Scientist: The target is the chaperone modulatory protein CbpM from Alteromonadales, possibly just one domain of it.

Target sequence: MADVTLYIDIEELCENENIDQEVIVEVVEYGIAAPLRGETFSEWIFDLENAYWIKKAVKLNQQLLLDWVAISMVIDLMKEKETLLQENDQLRSRLNRLL

Starting minibinder, 79 residues: MSLKERGKELYEEKGEPYNAQNMILVMALAAIILKDLEEPKEAVKEFAPKGMSEENIEQLEKLVSFVFDDDEEEEEEEQ

Co-folded model of the target and the binder:
Amino acid sequence: MADVTLYIDIEELCENENIDQEVIVEVVEYGIAAPLRGETFSEWIFDLENAYWIKKAVKLNQQLLLDWVAISMVIDLMKEKETLLQENDQLRSRLNRLL
Amino acid sequence: MSLKERGKELYEEKGEPYNAQNMILVMALAAIILKDLEEPKEAVKEFAPKGMSEENIEQLEKLVSFVFDDDEEEEEEEQ
């Protein structure tokens, strides 16, 4: 009866997205995403946020042919952009309430 | 520490050959994000005269589109 879609294991992620497990190991080793649990890569599970970033990183590698160092830097920039947008929205909301 | 210095350190840390073309793309993307441009695809053309090849300009356009368009669009599975 638990929530079935909160987590995804490495096998399911690879199967659903047609990704080789060794690619996910690279993504984790470059710090792009981190597993929630697992002592070995075959036991890794990911929350939905990290699964999202894994998918983005793989698309960058396949579609834009960027190396993993460049991808890690692009992903960091995307995360910073998301943070800035959220802060901007919060500031706009506060200003609108004052008016 | 600058993004260029960060990139050089990362390539060295990971033992990967430095990729100047990809670093130019990363730095251009960062500049576009920081300028808060309403038309990021048009901003690519403003950065292009600084010695980028036509292939690098096209790749930068794809990267910018990936970063900015994906934020606003519904995700769809490819069929």

Where is the site?

Colleague: Mostly on target helices. It includes hydrophobic L60, L64, V69, A70, M73, V74, L77 and M78, with Y30, K56, K59, K81 and the loop residue D67. All structures and binding outcomes here are in silico predictions, not measurements.

Scientist: Does the Q59E+D70G mutant gain or lose predicted affinity compared with the starting design?

Colleague: It is predicted to lose affinity. In binder helix 4, position 59 gives up its hydrogen bond to the target's L64 backbone, and glycine removes the salt bridge to target K56. Either loss could contribute.

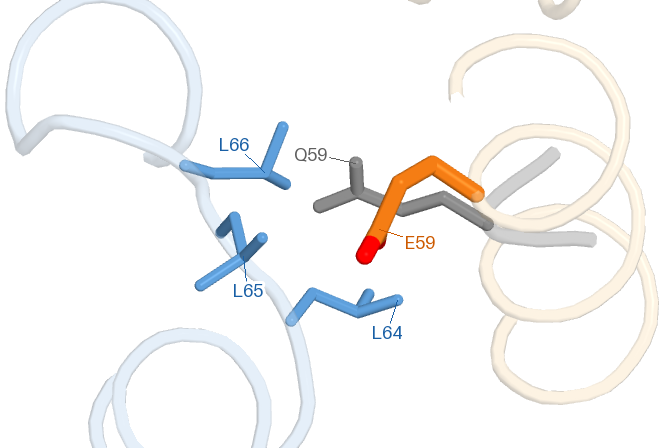
Q59E beside target L64, L65 and L66, with the old side chain gray, the new one orange and target residues blue. Dashes in these pictures mark polar contacts in a single prediction; the description keeps to bonds found in a majority of the models.

Scientist: Is N19G+V26G expected to bind less well than the starting design?

Colleague: Yes, it is expected to bind far more weakly, with no reliable pose. The binder's loop residue N19 only grazes target D67, but V26 in helix 2 rests against target A70 and M73. Glycine probably leaves a cavity there and loosens the helix, though neither substitution is isolated.

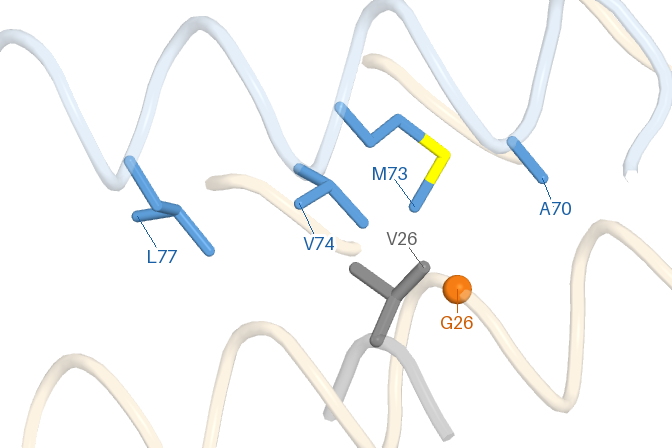
V26G with target A70, M73, V74 and L77.

Scientist: Is E16K+K41Y predicted to be deleterious to binding?

Colleague: No, it is predicted to be neutral. Binder loop position 16 loses its hydrogen bond to target Y30 and its contact with V69, suggesting these are dispensable. Position 41, in helix 3, has no stable contact either way.

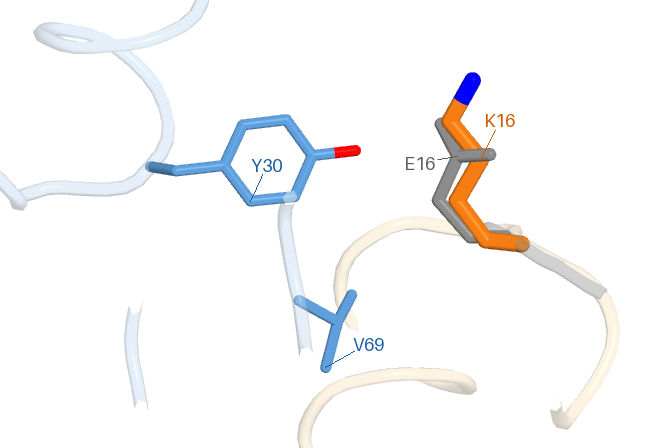
E16K near target Y30 and V69.

Scientist: Tell me whether M23R+F66W improves modelled affinity.

Colleague: No, predicted affinity drops. Binder M23 in helix 2 lies against target M73, whereas arginine finds no lasting partner. In helix 4, tryptophan keeps F66's contacts with target K56, K59, L60 and M78. The lost hydrophobic contact is a plausible cause, but the larger ring may also cost something.

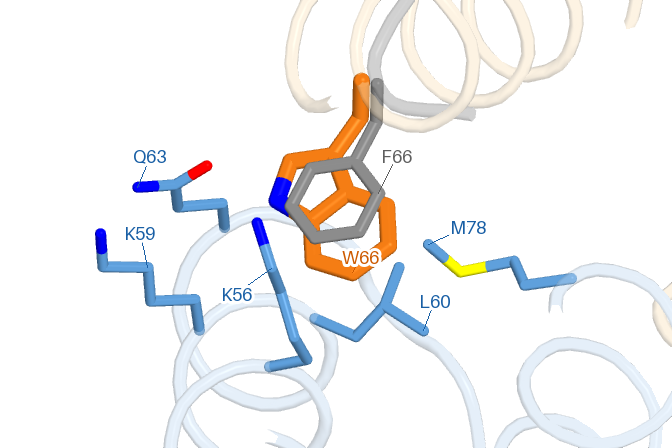
F66W among target K56, K59, L60, Q63 and M78.

Scientist: Does V26E+F66D gain or lose computed affinity?

Colleague: It loses heavily in the prediction, and no pose can be trusted. Both substitutions put acids where binder side chains covered hydrophobic target surface, including M73, L60 and M78. Burying those charges is probably too costly, despite the nearby lysines.

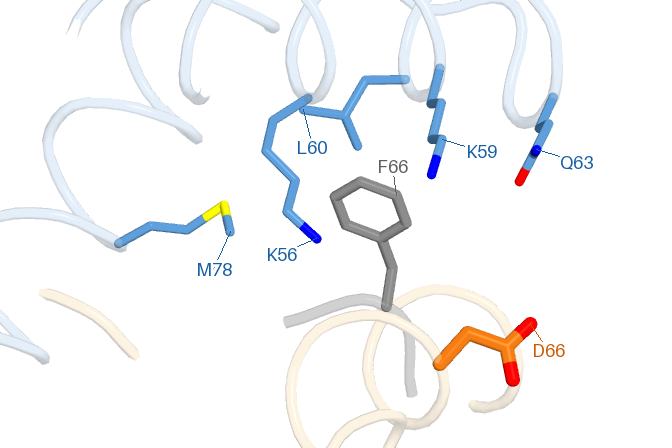
F66D laid onto the earlier design's pose, with target K56, K59, L60, Q63 and M78.

Scientist: Is E38N+Q59K predicted to show weaker binding?

Colleague: No, it is predicted to bind better, so both substitutions carry forward into the best design so far. Binder K59 keeps the hydrogen bond to the target's L64 backbone, and loop residue N38 now brushes target R92. Binder E74 also gains a salt bridge to target K56. These small shifts don't reveal which substitution helps.

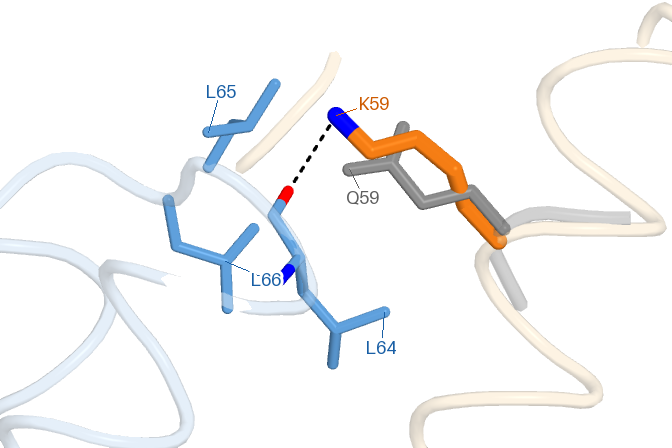
Q59K beside target L64, L65 and L66.

Scientist: Is K14L+N38Q deleterious relative to the best design so far?

Colleague: Yes, it is predicted to be. In binder helix 1, leucine still touches target Y30 and V69 but cannot replace K14's hydrogen bond to the target's E29 backbone. Binder E16 also ends up near the like-charged target D67, and position 38 loses its faint contact. The polar changes may explain the drop.

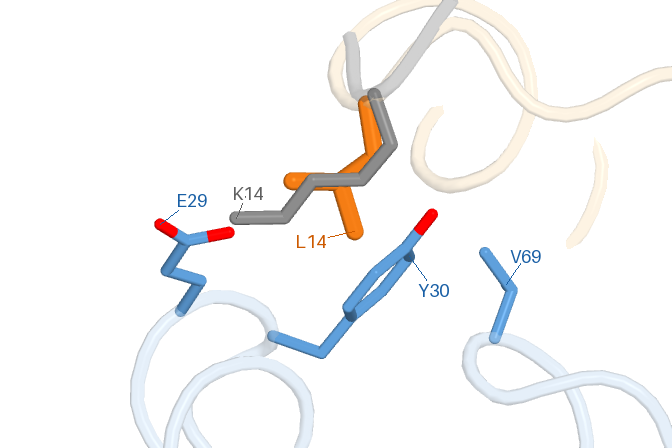
K14L with target E29, Y30 and V69.

Scientist: Does L25F+V67I improve predicted affinity?

Colleague: No, computed affinity falls sharply. Binder position 25 in helix 2 still only skims target L66, and position 67 in helix 4 still meets target M78 and K81. However, binder L63 loses target V74, and binder F66 loses M78. Extra bulk may pry helix 4 away, though the contacts hardly explain so large a fall.

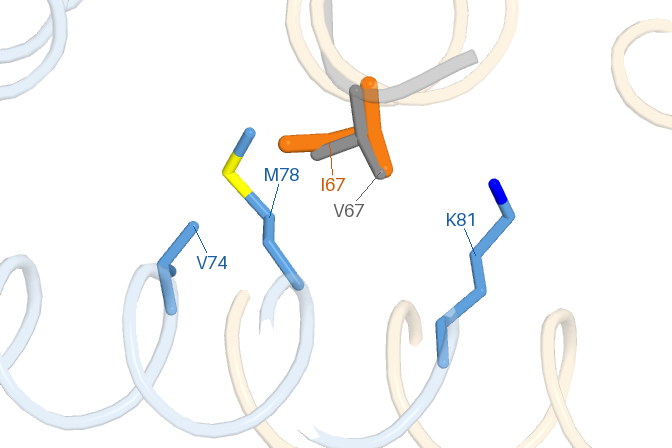
V67I against target V74, M78 and K81.

Scientist: Is L10I+I33V expected to gain or lose affinity?

Colleague: Neither; modelled affinity is conserved. Isoleucine in binder helix 1 covers target V69 and M73 as leucine does. The shorter valine in helix 2 keeps target K81 but no longer reaches L77, a loss that seems tolerable.

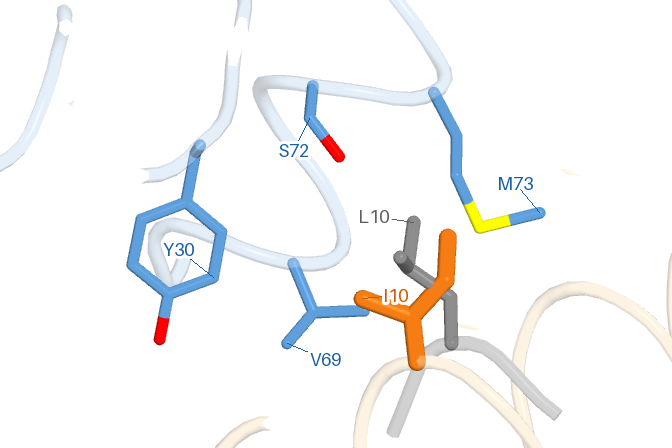
L10I with target Y30, V69, S72 and M73.

Scientist: Is E16N+K35L predicted to bind less well than the best design so far?

Colleague: No, comparable binding is expected. Binder N16 keeps the hydrogen bond to target Y30, which needs no charge. Position 35 in helix 2 has no persistent contact as either lysine or leucine.

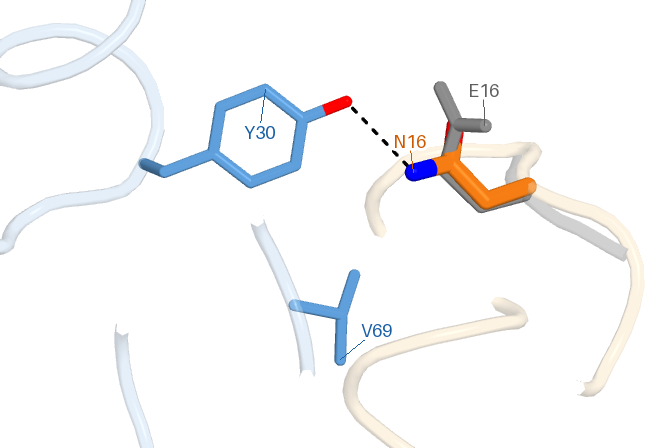
E16N near target Y30 and V69.

Scientist: Is R6L+N22S harmful to modelled binding?

Colleague: No, the prediction is neutral. In binder helix 2, serine keeps N22's hydrogen bond to target D67 but gives up contact with L66 and A70. Binder N19 gains its own bond to D67, perhaps compensating. Position 6 in helix 1 makes no firm contact before or after.

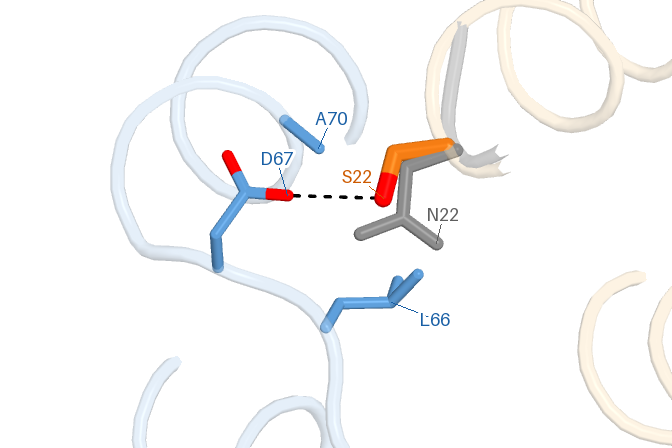
N22S with target L66, D67 and A70.

Scientist: Tell me whether Y11E+L63E raises computed affinity.

Colleague: No, predicted affinity plunges, leaving no credible pose. Binder Y11 in helix 1 hydrogen-bonds to target D67, while binder L63 in helix 4 nestles against target L64 and V74. One glutamate would presumably face another acid and the other a hydrophobic patch. Either could be disruptive.

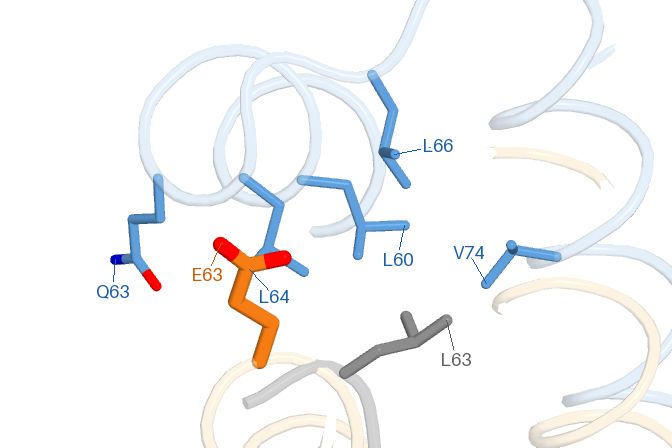
L63E laid onto the earlier design's pose, with target L60, Q63, L64, L66 and V74.

Scientist: Does E74K+E75R gain or lose modelled affinity?

Colleague: Neither, according to the prediction. Late in binder helix 4, E74 loses its salt bridges to target K56 and K59, while position 75 has no regular partner in either form. Such ion pairs probably add little because water competes for them.

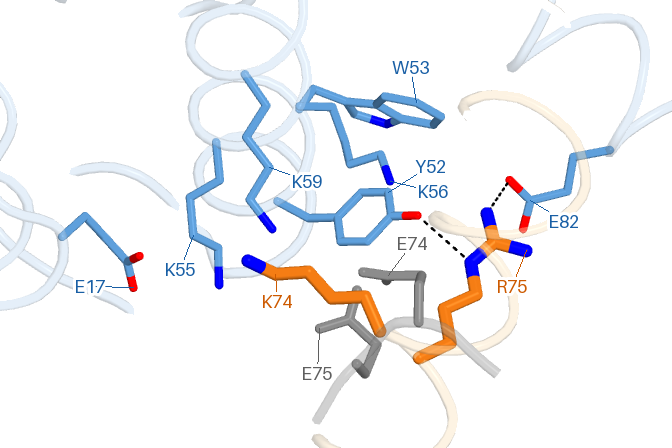
E74K and E75R with target E17, Y52, W53, K55, K56, K59 and E82.

Scientist: Would L3I+N19Q be expected to bind more weakly?

Colleague: No, similar binding is expected. In binder helix 1, isoleucine loosens L3's hold on target M73, but binder R6 picks up that contact. The longer Q19 now leans on target D67. Gains and losses seem to balance.

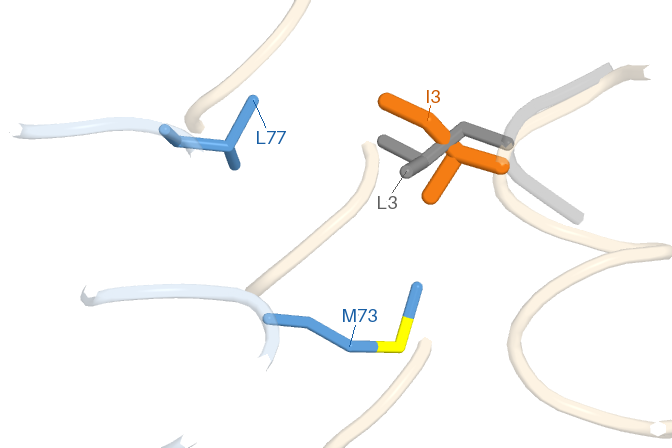
L3I near target M73 and L77.

Scientist: Is G7W+D71W deleterious?

Colleague: Yes, it is predicted to weaken binding. W7 in binder helix 1 reaches target M73, but binder L3 loses it. In helix 4, position 71 trades a salt bridge with target K81 for contact with Q63. The large rings may be displacing existing contacts more than adding useful ones.

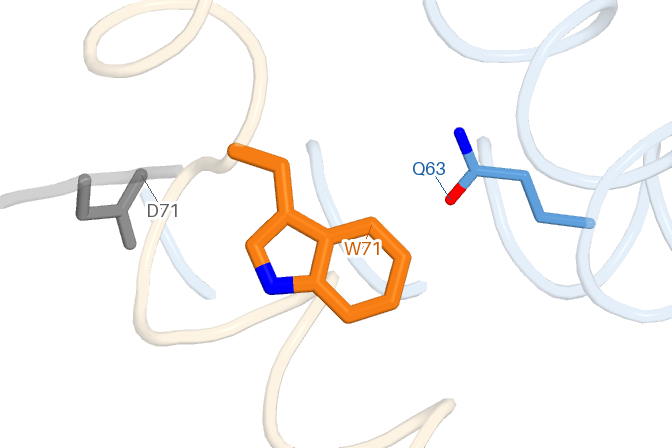
D71W with target Q63, the old binder laid onto the new pose.

Scientist: Is Y11F+F66L predicted to improve affinity?

Colleague: No, computed affinity is steady. Binder F11 loses the hydrogen bond to target D67 but still lies against it and V69, so the hydroxyl appears optional. Binder L66 loses target M78, keeps K59 and L60, gains Q63 and L64, and bonds to K56 through its backbone. A nonaromatic hydrophobe apparently suffices.

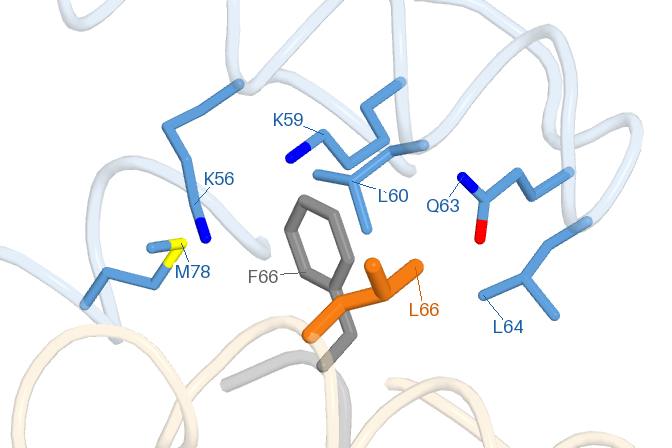
F66L among target K56, K59, L60, Q63, L64 and M78.

Scientist: Does L10V+V67M gain or lose computed affinity?

Colleague: It is predicted to lose affinity. Binder V10 keeps target V69 but falls short of M73. Binder M67 adds target L77 and a backbone hydrogen bond to K81, yet the mutant is worse. Lost cover on M73 or extra bulk at 67 could be responsible.

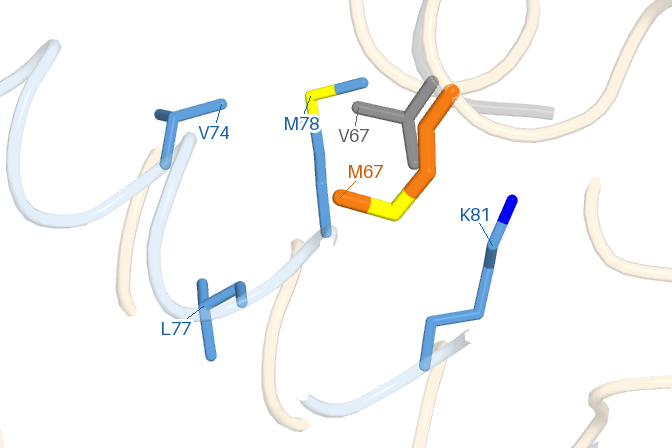
V67M with target V74, L77, M78 and K81.

Scientist: Is N22S+A30G expected to bind less well than the best design so far?

Colleague: No, it is expected to bind better, and both substitutions are kept. Binder S22 and N19 again both hydrogen-bond to target D67. In helix 2, G30 retains only a faint contact with target L77, and binder L3 shifts from M73 to L77. N22S was neutral alongside R6L, so glycine may help by making room, but it is never tested alone.

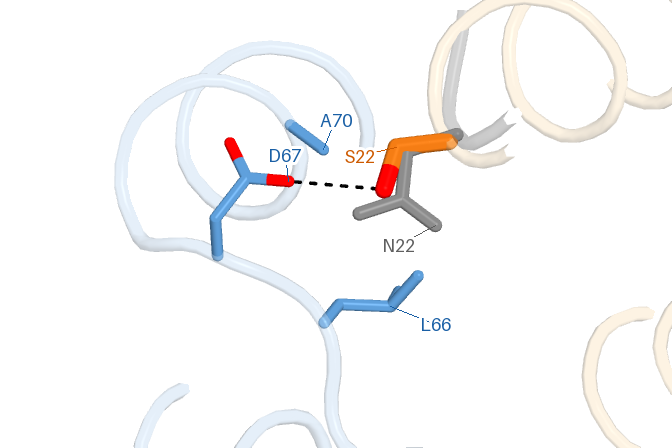
N22S beside target L66, D67 and A70.

Scientist: Which design is best overall?

Colleague: The one carrying N22S+A30G+E38N+Q59K. It has a confidently modelled interface and is predicted to bind far better than the starting design.

Final sequence: MSLKERGKELYEEKGEPYNAQSMILVMALGAIILKDLNEPKEAVKEFAPKGMSEENIEKLEKLVSFVFDDDEEEEEEEQ

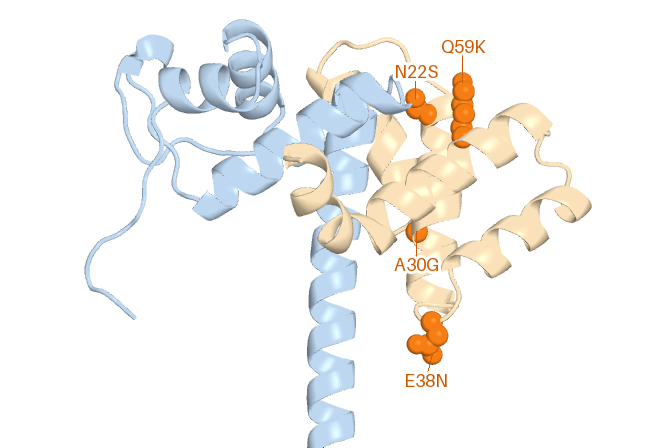
The final complex, with the target pale blue, the binder pale orange and side chains that differ from the start as orange spheres.

Scientist: What does this target want from a binder?

Colleague: The predictions favor well-fitted hydrophobic side chains. Binder L10, M23, V26, L29 and I33 cover the target's stretch from V69 to L77, while binder L63, F66 and V67 cover target L60, L64, V74 and M78. Isoleucine is tolerated at binder position 10, leucine at 66 and phenylalanine at 11.

They also favor hydrogen-bond donors at binder positions 19 and 22 facing target D67, and lysine at 14 reaching the target's E29 backbone. The best design pairs these with glycine at 30, asparagine at 38 and lysine at 59. Binder positions 16, 35, 41, 74 and 75 appear permissive.

Since substitutions come in pairs, the warnings are inferences. The predictions disfavor charge at binder positions 23, 26, 63 and 66, an acid at 11 facing target D67, removing the side chain at 26, and extra bulk at 7, 25, 67 or 71.